# Reshaping a minibinder for a Flavobacteriales prolyl isomerase

The target, a peptidyl-prolyl cis-trans isomerase from Flavobacteriales: MRKTFSILFVVGTLLVIGCKENEARRPVSRSGGTFIKESVQRNKKLVGNEEKIIDSIIKSTPEIKYYSSTKGFWYFYETRNEKDTLTPKKGDVAYFDYEINDLYNNVIYTELELRPQTYFVDEQDIMMGLRYGIKLMRKNEKVTFLFPSHIAYGYLGDKNRIGPNVPLRCTVLLKDFKKNE

The starting binder: MSEEEEEEEMERLLEELFAFMYKRFKKLIEKYENENGKEFNSKELKLIRNGLIEAYEKLVEAFEEFRKKQ

Predicted structure:
């Protein structure tokens, strides 16, 4: 009878765990297939579905010119600034307003609730999609982003109104940013 | 404290652990991207995130197995 406890490794590489199970399991309680464990299994299957939903939205609105990011999200300009070339970088201070909807335009958080933001680029915790989105924006641009959930609040959501695996439609206005020199 | 309350407390602690791990993982991504001047693409981000979730799932399974052996 062998018992082997793997030393916990938190590395983005191969997980090799010599763990075994030899005993009849008790029926798990009502929450026993825990919310988190069940969400992990669903999350792997749902990512592909979210991208199909976004693709459908894009195809159903052909009058809108969507751009595709190599980071795996889509966006379109509501206001574009072709005259400037500078965008926020690590260490800059960005001033932006934003709102968060689901992909079907149901409101989750209004711009008023979220209030104007001061973001210290790459020096402050922020939703990953917003980090990438703000870095591609020029001053005074207004951009609507379609984020798959794994670039948004993902697996756990935001522990408030955004549940697990909710893809988002975020509209961001980058009002200004100051270069850190 | 009832057995149900103890189970709920354990689940809460595990969820808090994951939230902490995820926040630190975002920091690692940021640090790597800034130091290398190149950001991860969609496939790489999915791989990294799925790896974190799978690691957490294995941890949860390990604690469930320990509990059953009591």
């Amino acid at each position: 009878m062998r018992k082997t406890f793997s030393i916990l490794f938190v590395v983005g590489t191969l997980l090799v765990i010599g763990c075994k199970e030899n005993e009849a399991r008790r029926p798990v309680s009502r929450s026993g297939g825990t919310f988190i464990k069940e969400s992990v299994q669903r999350n792997k299957k749902l990512v592909g579905n979210e991208e199909k939903i976004i693709d459908s939205i894009i195809k159903s609105t052909p009058e809108i010119k969507y751009y595709s990011s190599t980071k795996g999200f889509w966006y379109f300009y509501e206001t574009r600034n072709e005259k400037d070339t500078l965008t926020p970088k690590k260490g800059d201070v960005a001033y932006f307003d934003y709102e968060i909807n689901d992909l079907y335009n149901n409101v989750i958080y209004t711009e008023l609730e979220l209030r104007p933001q001061t973001y210290f680029v790459d020096e402050q915790d922020i939703m990953m999609g917003l980090r990438y989105g703000i870095k591609l924006m020029r001053k005074n641009e207004k951009v609507t982003f379609l984020f798959p959930s794994h670039i948004a609040y993902g697996y756990l959501g935001d522990k408030n109104r955004i549940g697990p695996n909710v893809p988002l439609r975020c509209t961001v206005l980058l009002k200004d940013f100051k270069k850190n020199e | 404290m009832s057995e149900e309350e103890e189970e709920e407390e354990m689940e809460r602690l595990l969820e808090e652990l994951f939230a902490f791990m995820y926040k630190r993982f975002k920091k690692l991504i940021e640090k790597y991207e800034n130091e290398n001047g190149k950001e991860f693409n969609s496939k790489e981000l999915k791989l990294i995130r799925n790896g974190l979730i799978e690691a957490y799932e294995k941890l949860v399974e390990a604690f469930e197995e320990f509990r059953k052996k009591q």

The binder is two helices joined by a loop. Helix 1 runs along the target's Y155, L156 and K159 to a charged patch formed by D122, D125 and R131. The loop meets target K71 and Y132, while helix 2 faces target H150 and the helix bearing V40 and V47.

Nothing here has been measured: all structures and binding effects are computed. Substitutions are always in the binder, and each round starts from the best design so far.

## Round 1: E33→N + K46→G + E57→D

Q: E33 forms a salt bridge with target R131, K46 forms one with target E51, and E57 rests against target K37. Can smaller residues stand in?

A: Predicted binding is reduced, and the model cannot place the binder reliably. Removing those charge pairs may be responsible, and glycine also tends to destabilize helices.

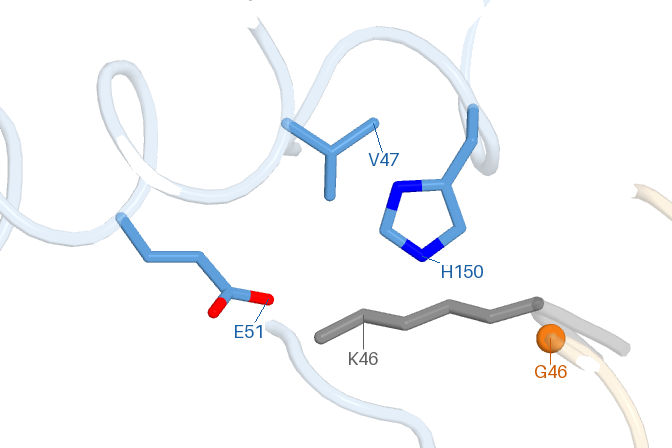
K46→G overlaid on the earlier pose near V47, E51 and H150, with the old side chain gray, the new one orange and target residues blue. The close-ups each come from a single predicted structure, whose polar contacts are dashed; the description keeps to bonds found in a majority of the models.

## Round 2: E7→A + E33→M + E57→M + E64→K

Q: E7 grazes target S31, E33 pairs with target R131, E57 meets target K37, and E64 has no lasting partner. What happens without these glutamates?

A: The calculation disfavors the set and leaves its position uncertain. Methionine cannot reproduce E33's salt bridge, which is one possible cause.

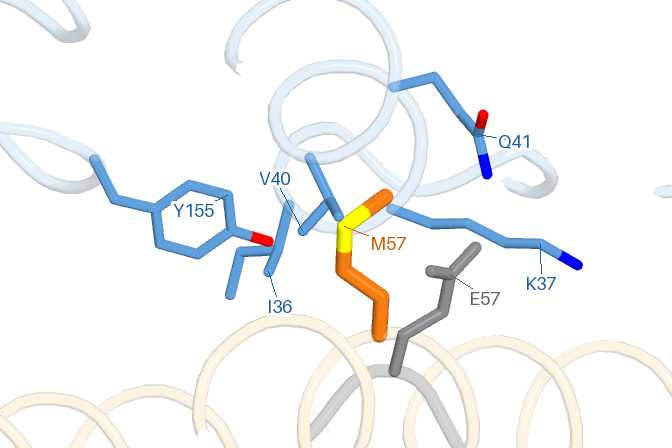
E57→M overlaid on the earlier pose near target I36, K37 and V40.

## Round 3: E30→S + E39→Y + L59→Q

Q: E30 lies against target R131 and near the like-charged D122, E39 pairs with target K71, and L59 makes no regular contact. How do neutral polar replacements fare?

A: They bring a predicted loss, with no dependable pose. Giving up the K71 salt bridge may outweigh any relief from repulsion.

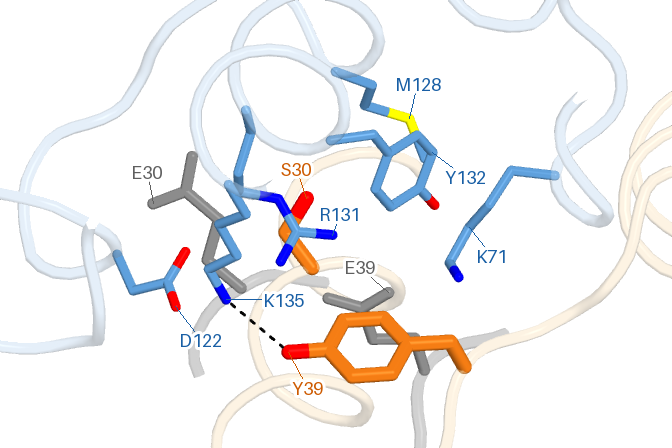
E39→Y and E30→S with target K71, D122, R131 and Y132.

## Round 4: I29→V + E33→A + E39→L + F66→W

Q: I29 brushes target M128, E33 and E39 flank target Y132 while pairing with R131 and K71, and F66 has no stable partner. Do nonpolar replacements suit?

A: Predicted binding is reduced and the docking is unresolved. These basic target residues probably prefer acidic neighbors.

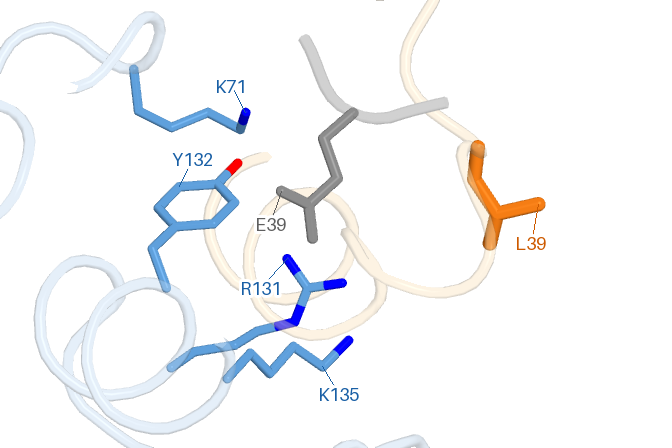
E39→L overlaid on the earlier pose near target K71, Y132 and K135.

## Round 5: R49→Y

Q: R49, on helix 2, leans on target H150. What does an aromatic ring do there?

A: It gives a large predicted gain and is carried forward. Y49 keeps the H150 contact and hydrogen-bonds to the backbone of target Y155. The binder shifts, letting its Y22 bond to the backbone of target A152 and its F25 reach target M128. A rigid ring with a polar tip plausibly anchors this spot better than a flexible arginine.

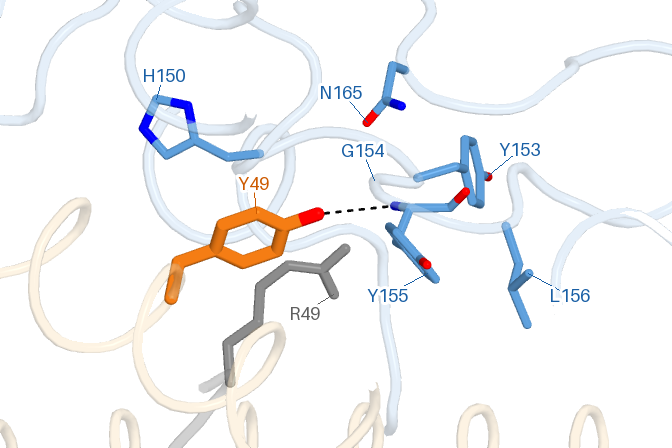
R49→Y with target H150, G154 and Y155.

## Round 6: F18→Y + F40→Y + R67→Y

Q: F18 sits against target Y155 and L156, F40 skims target K71, and R67 skims target T13 and R26. What do more tyrosines bring?

A: The result is a predicted loss. Y18 keeps the same partners, while Y40 and Y67 remain peripheral. The pose moves, making some new contacts but breaking binder F25's contact with target M128 and binder E30's salt bridge with target R131, which may explain the decline.

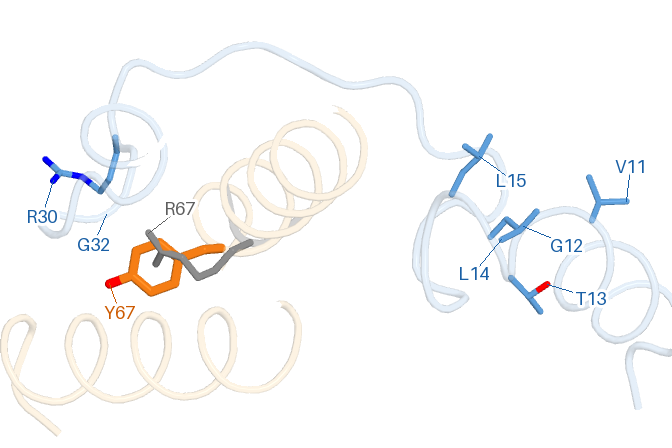
R67→Y with target T13, R30 and G32.

## Round 7: L47→E

Q: L47, on helix 2, has no consistent target contact. Does a charge matter here?

A: Predicted binding is essentially unchanged, and leucine stays. Despite a shift in pose, E47 also finds no partner, which likely explains the tolerance.

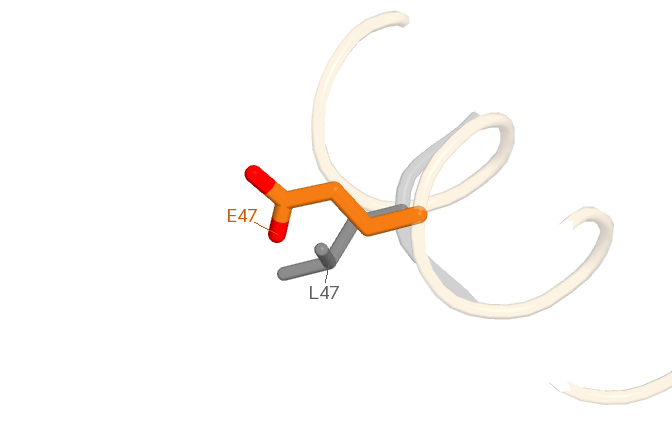
L47→E, with no target residue near enough to draw.

## Round 8: F18→Y + Y22→K + E54→A

Q: F18 touches target Y155 and L156, Y22 bonds to the backbone of target A152, and E54 currently lacks a partner. How does this trio fare?

A: Predicted binding is improved, and all three are kept. Y18 retains its neighbors, K22 bonds to the backbone of target Y153, and A54 lightly meets target F35, I36 and S39. Binder E57 and K58 gain contact with F35, while helix 1 lets go of target M128. Helix 2 may be better seated, but no single substitution can take the credit.

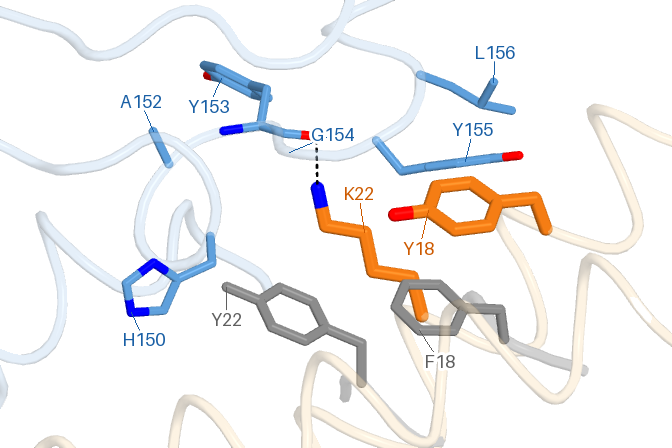
Y22→K and F18→Y with target A152, Y153, Y155 and L156.

## Round 9: E15→S + K26→R + E39→I + K58→L

Q: E15, K26 and E39 form salt bridges with target K159, D125 and K71, respectively, and K58 lies on target F35. Can they be exchanged?

A: A large predicted loss follows, without a trustworthy pose. Serine and isoleucine cannot pair with the target's lysines, a likely contributor.

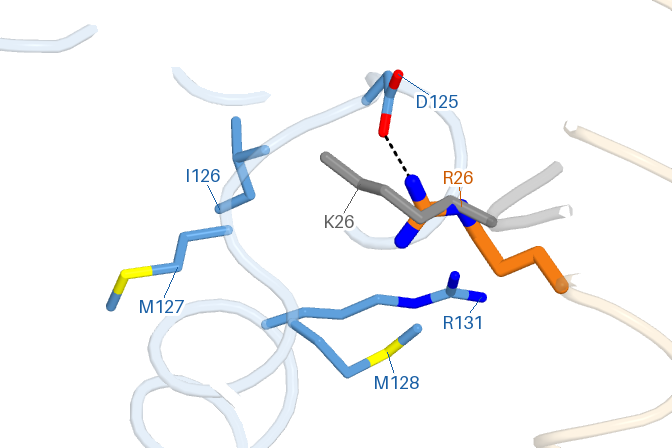
K26→R with target D125, I126 and M128.

## Round 10: K26→R + E33→K + E57→F + E65→N

Q: K26 pairs with target D125 and E33 with target R131. E57 now pairs with target R42 and hydrogen-bonds to S39 and Y155, while E65 grazes target S29. What comes of replacing them?

A: The calculation strongly disfavors this and settles on no clear arrangement. K33 would put a positive charge beside R131, and phenylalanine cannot supply E57's polar bonds.

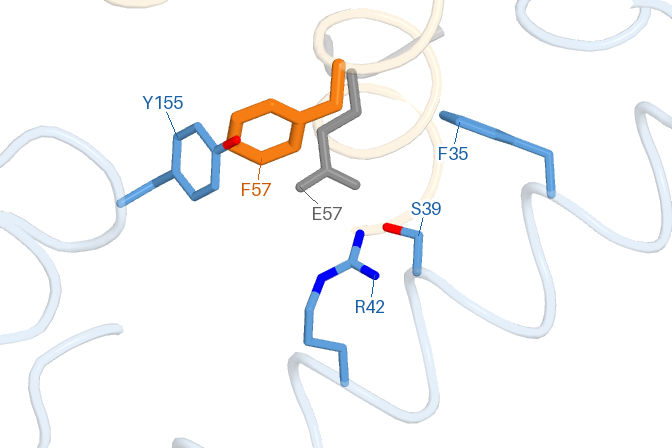
E57→F overlaid on the earlier pose near target F35, S39, R42 and Y155.

## Round 11: L45→I + I48→R + K58→R

Q: L45 nestles against target K71 and Y132, I48 has no regular partner, and K58 touches target F35. How does helix 2 take these substitutions?

A: Predicted binding is sharply reduced, and the placement is unreliable. Isoleucine's branching might fit poorly at 45, or R48 might disturb the binder's fold; the contacts do not settle it.

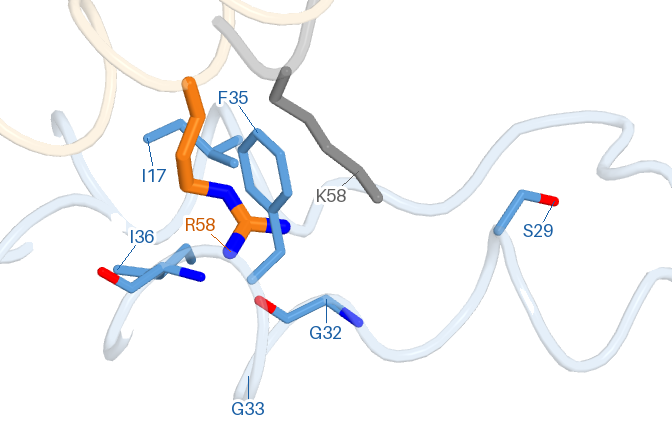
K58→R overlaid on the earlier pose near target G32, F35 and I36.

## Round 12: N34→D

Q: N34 touches target K90 and hydrogen-bonds to target D122. What does an acid do between them?

A: It causes a large predicted loss. D34 gains a salt bridge with K90 but loses the D122 bond, and the binder shifts, its K23 leaving target D125. Asparagine can donate a hydrogen bond to D122, whereas aspartate probably repels it. A new salt bridge does not guarantee a net gain.

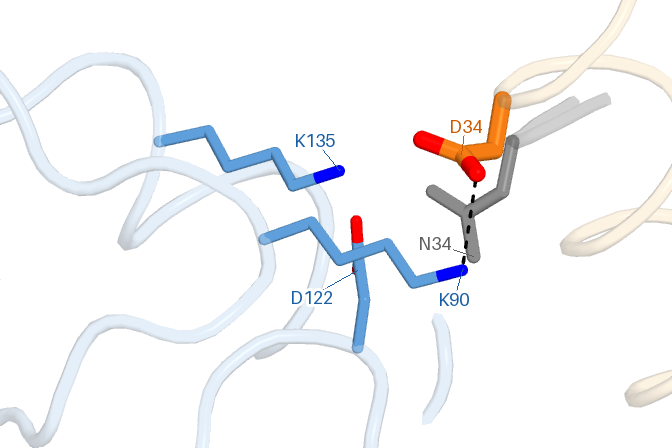
N34→D with target K90, D122 and K135.

## Round 13: E15→Q + K38→Y + F40→Y + I48→M

Q: E15 pairs with target K159, F40 brushes target K71, and K38 and I48 lack steady partners. What is the combined effect?

A: Predicted binding is greatly reduced, with no convincing pose. Neutralizing E15 is one suspect, though the loop substitutions could also matter.

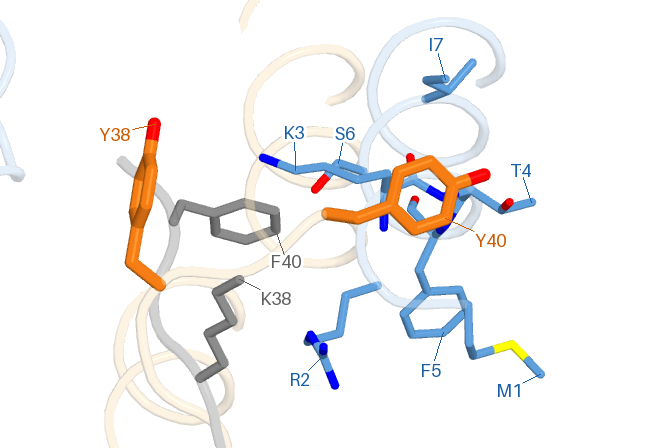
K38→Y and F40→Y overlaid on the earlier pose near target R2, K3 and F5.

## Round 14: K26→P + L28→V + Y32→R + A55→G

Q: K26 engages target D125 and the I126 backbone, Y32 grazes target K3, and L28 and A55 have no firm contacts. How do the helices respond?

A: The set is heavily disfavored, and the model cannot position it with confidence. Proline removes K26's bonds and, like glycine, probably weakens its helix.

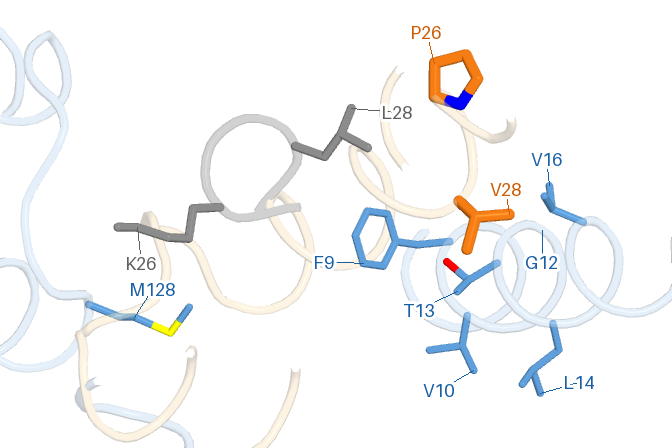
K26→P and L28→V overlaid on the earlier pose near target V10, L14 and M128.

## Round 15: N41→D

Q: N41, in the loop, only skims target T70 and K71. Does an acid register here?

A: Predicted binding is about the same, so asparagine remains. The pose shifts, but D41 stays just as marginal, apparently without pairing with K71.

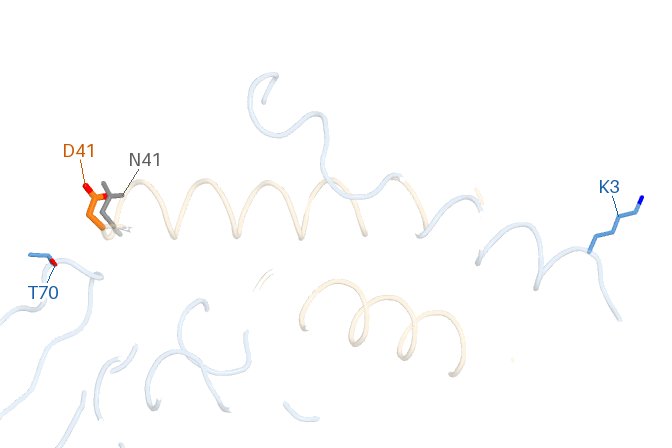
N41→D with target K3 and T70.

## Round 16: L17→I + F25→L + E30→R + N50→Y

Q: L17 and F25 currently have no steady partners, E30 sits near target D122 and R131, and N50 touches target V40. What do these replacements do?

A: The calculation favors them, and they join the best design so far. R30 bonds to the D122 backbone, and Y50 spreads across target V40, N43, K44 and V47. I17 and L25 stay unengaged, while binder K26 and I29 regain target M128. Relieved repulsion and broader packing are plausible causes, though neither is tested alone.

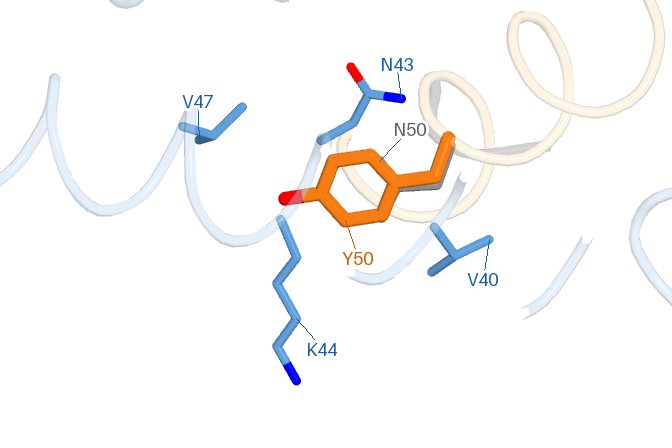
N50→Y with target V40, N43, K44 and V47.

## Round 17: E15→T + R30→H + E33→D + L45→Q

Q: E15 pairs with target K159, R30 bonds to target D122, E33 pairs with target R131, and L45 rests on target Y132. Can other polar residues serve?

A: The predicted loss is large and the pose indeterminate. Shorter side chains may not reach their partners, and glutamine gives up leucine's hydrophobic surface.

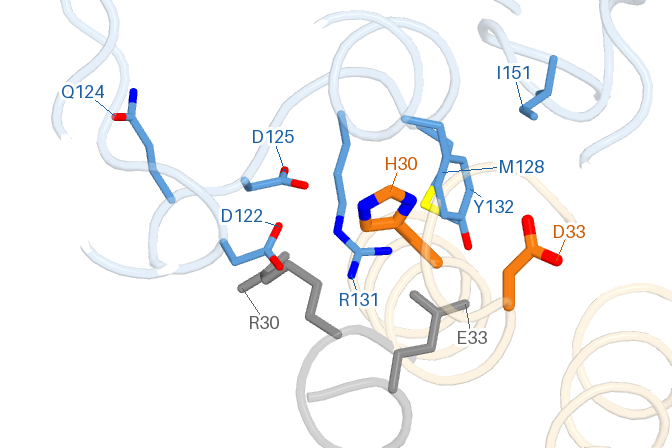
R30→H and E33→D overlaid on the earlier pose near target D122, R131 and Y132.

## Round 18: L45→F + L52→R + A55→K + E57→D

Q: L45 contacts target K71 and Y132, L52 grazes target I17, A55 meets target V16, and E57 bonds to target S39, R42 and Y155. How does this resizing fare?

A: Predicted binding is much reduced, with no reliable placement. The larger residues may crowd the interface, while aspartate may fall short of E57's partners.

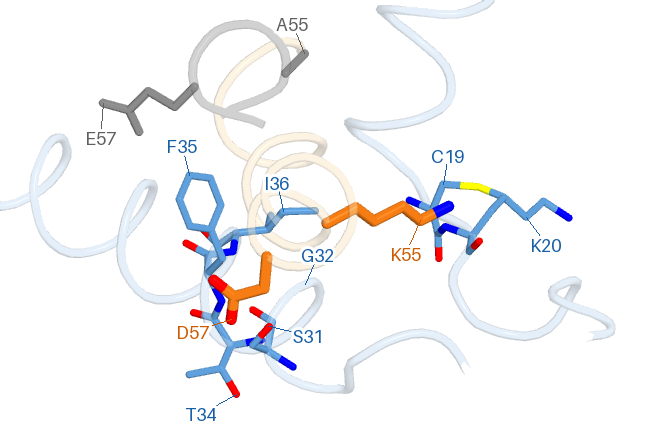
E57→D and A55→K overlaid on the earlier pose near target G32, F35 and I36.

## What this target wants

The best design overall combines rounds 5, 8 and 16. Its interface is confidently modelled, and its predicted binding is greatly improved over the start.

Its sequence: MSEEEEEEEMERLLEEIYAFMKKRLKKLIRKYENENGKEFNSKELKLIYYGLIAAYEKLVEAFEEFRKKQ

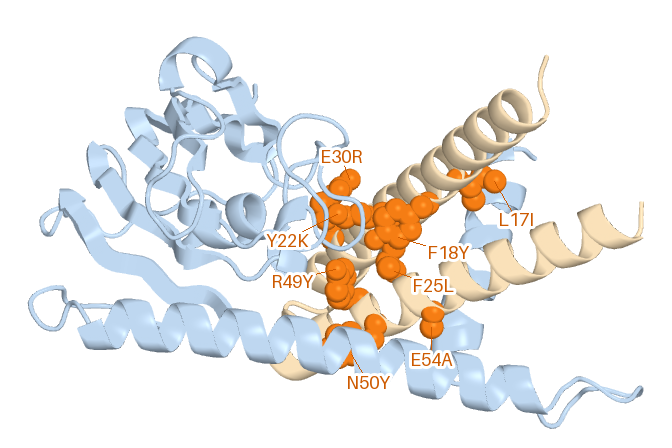
The final complex, with the target pale blue, the binder pale orange and the substituted side chains as orange spheres.

The predictions most clearly favor tyrosine at binder position 49, against target H150 and the Y155 backbone, and asparagine over aspartate at 34, beside target D122. Both rest on single substitutions. With less certainty, they favor an aromatic at 50 over target V40 and V47, arginine at 30 near target D122, and the combination of binder Y18, K22 and A54.

The favored designs also keep glutamates at 15, 33, 39 and 57, which in the final model face target K159, R131, K71 and R42. Lysines at 26 and 46 pair with target D125 and E51, and leucine at 45 rests on target Y132. Every round altering one of these is disfavored, though always alongside other substitutions.

The calculations argue against stripping those charge pairs, placing an acid at 34, or putting proline or glycine into the helices. Positions 41 and 47 accept an acid with little predicted effect.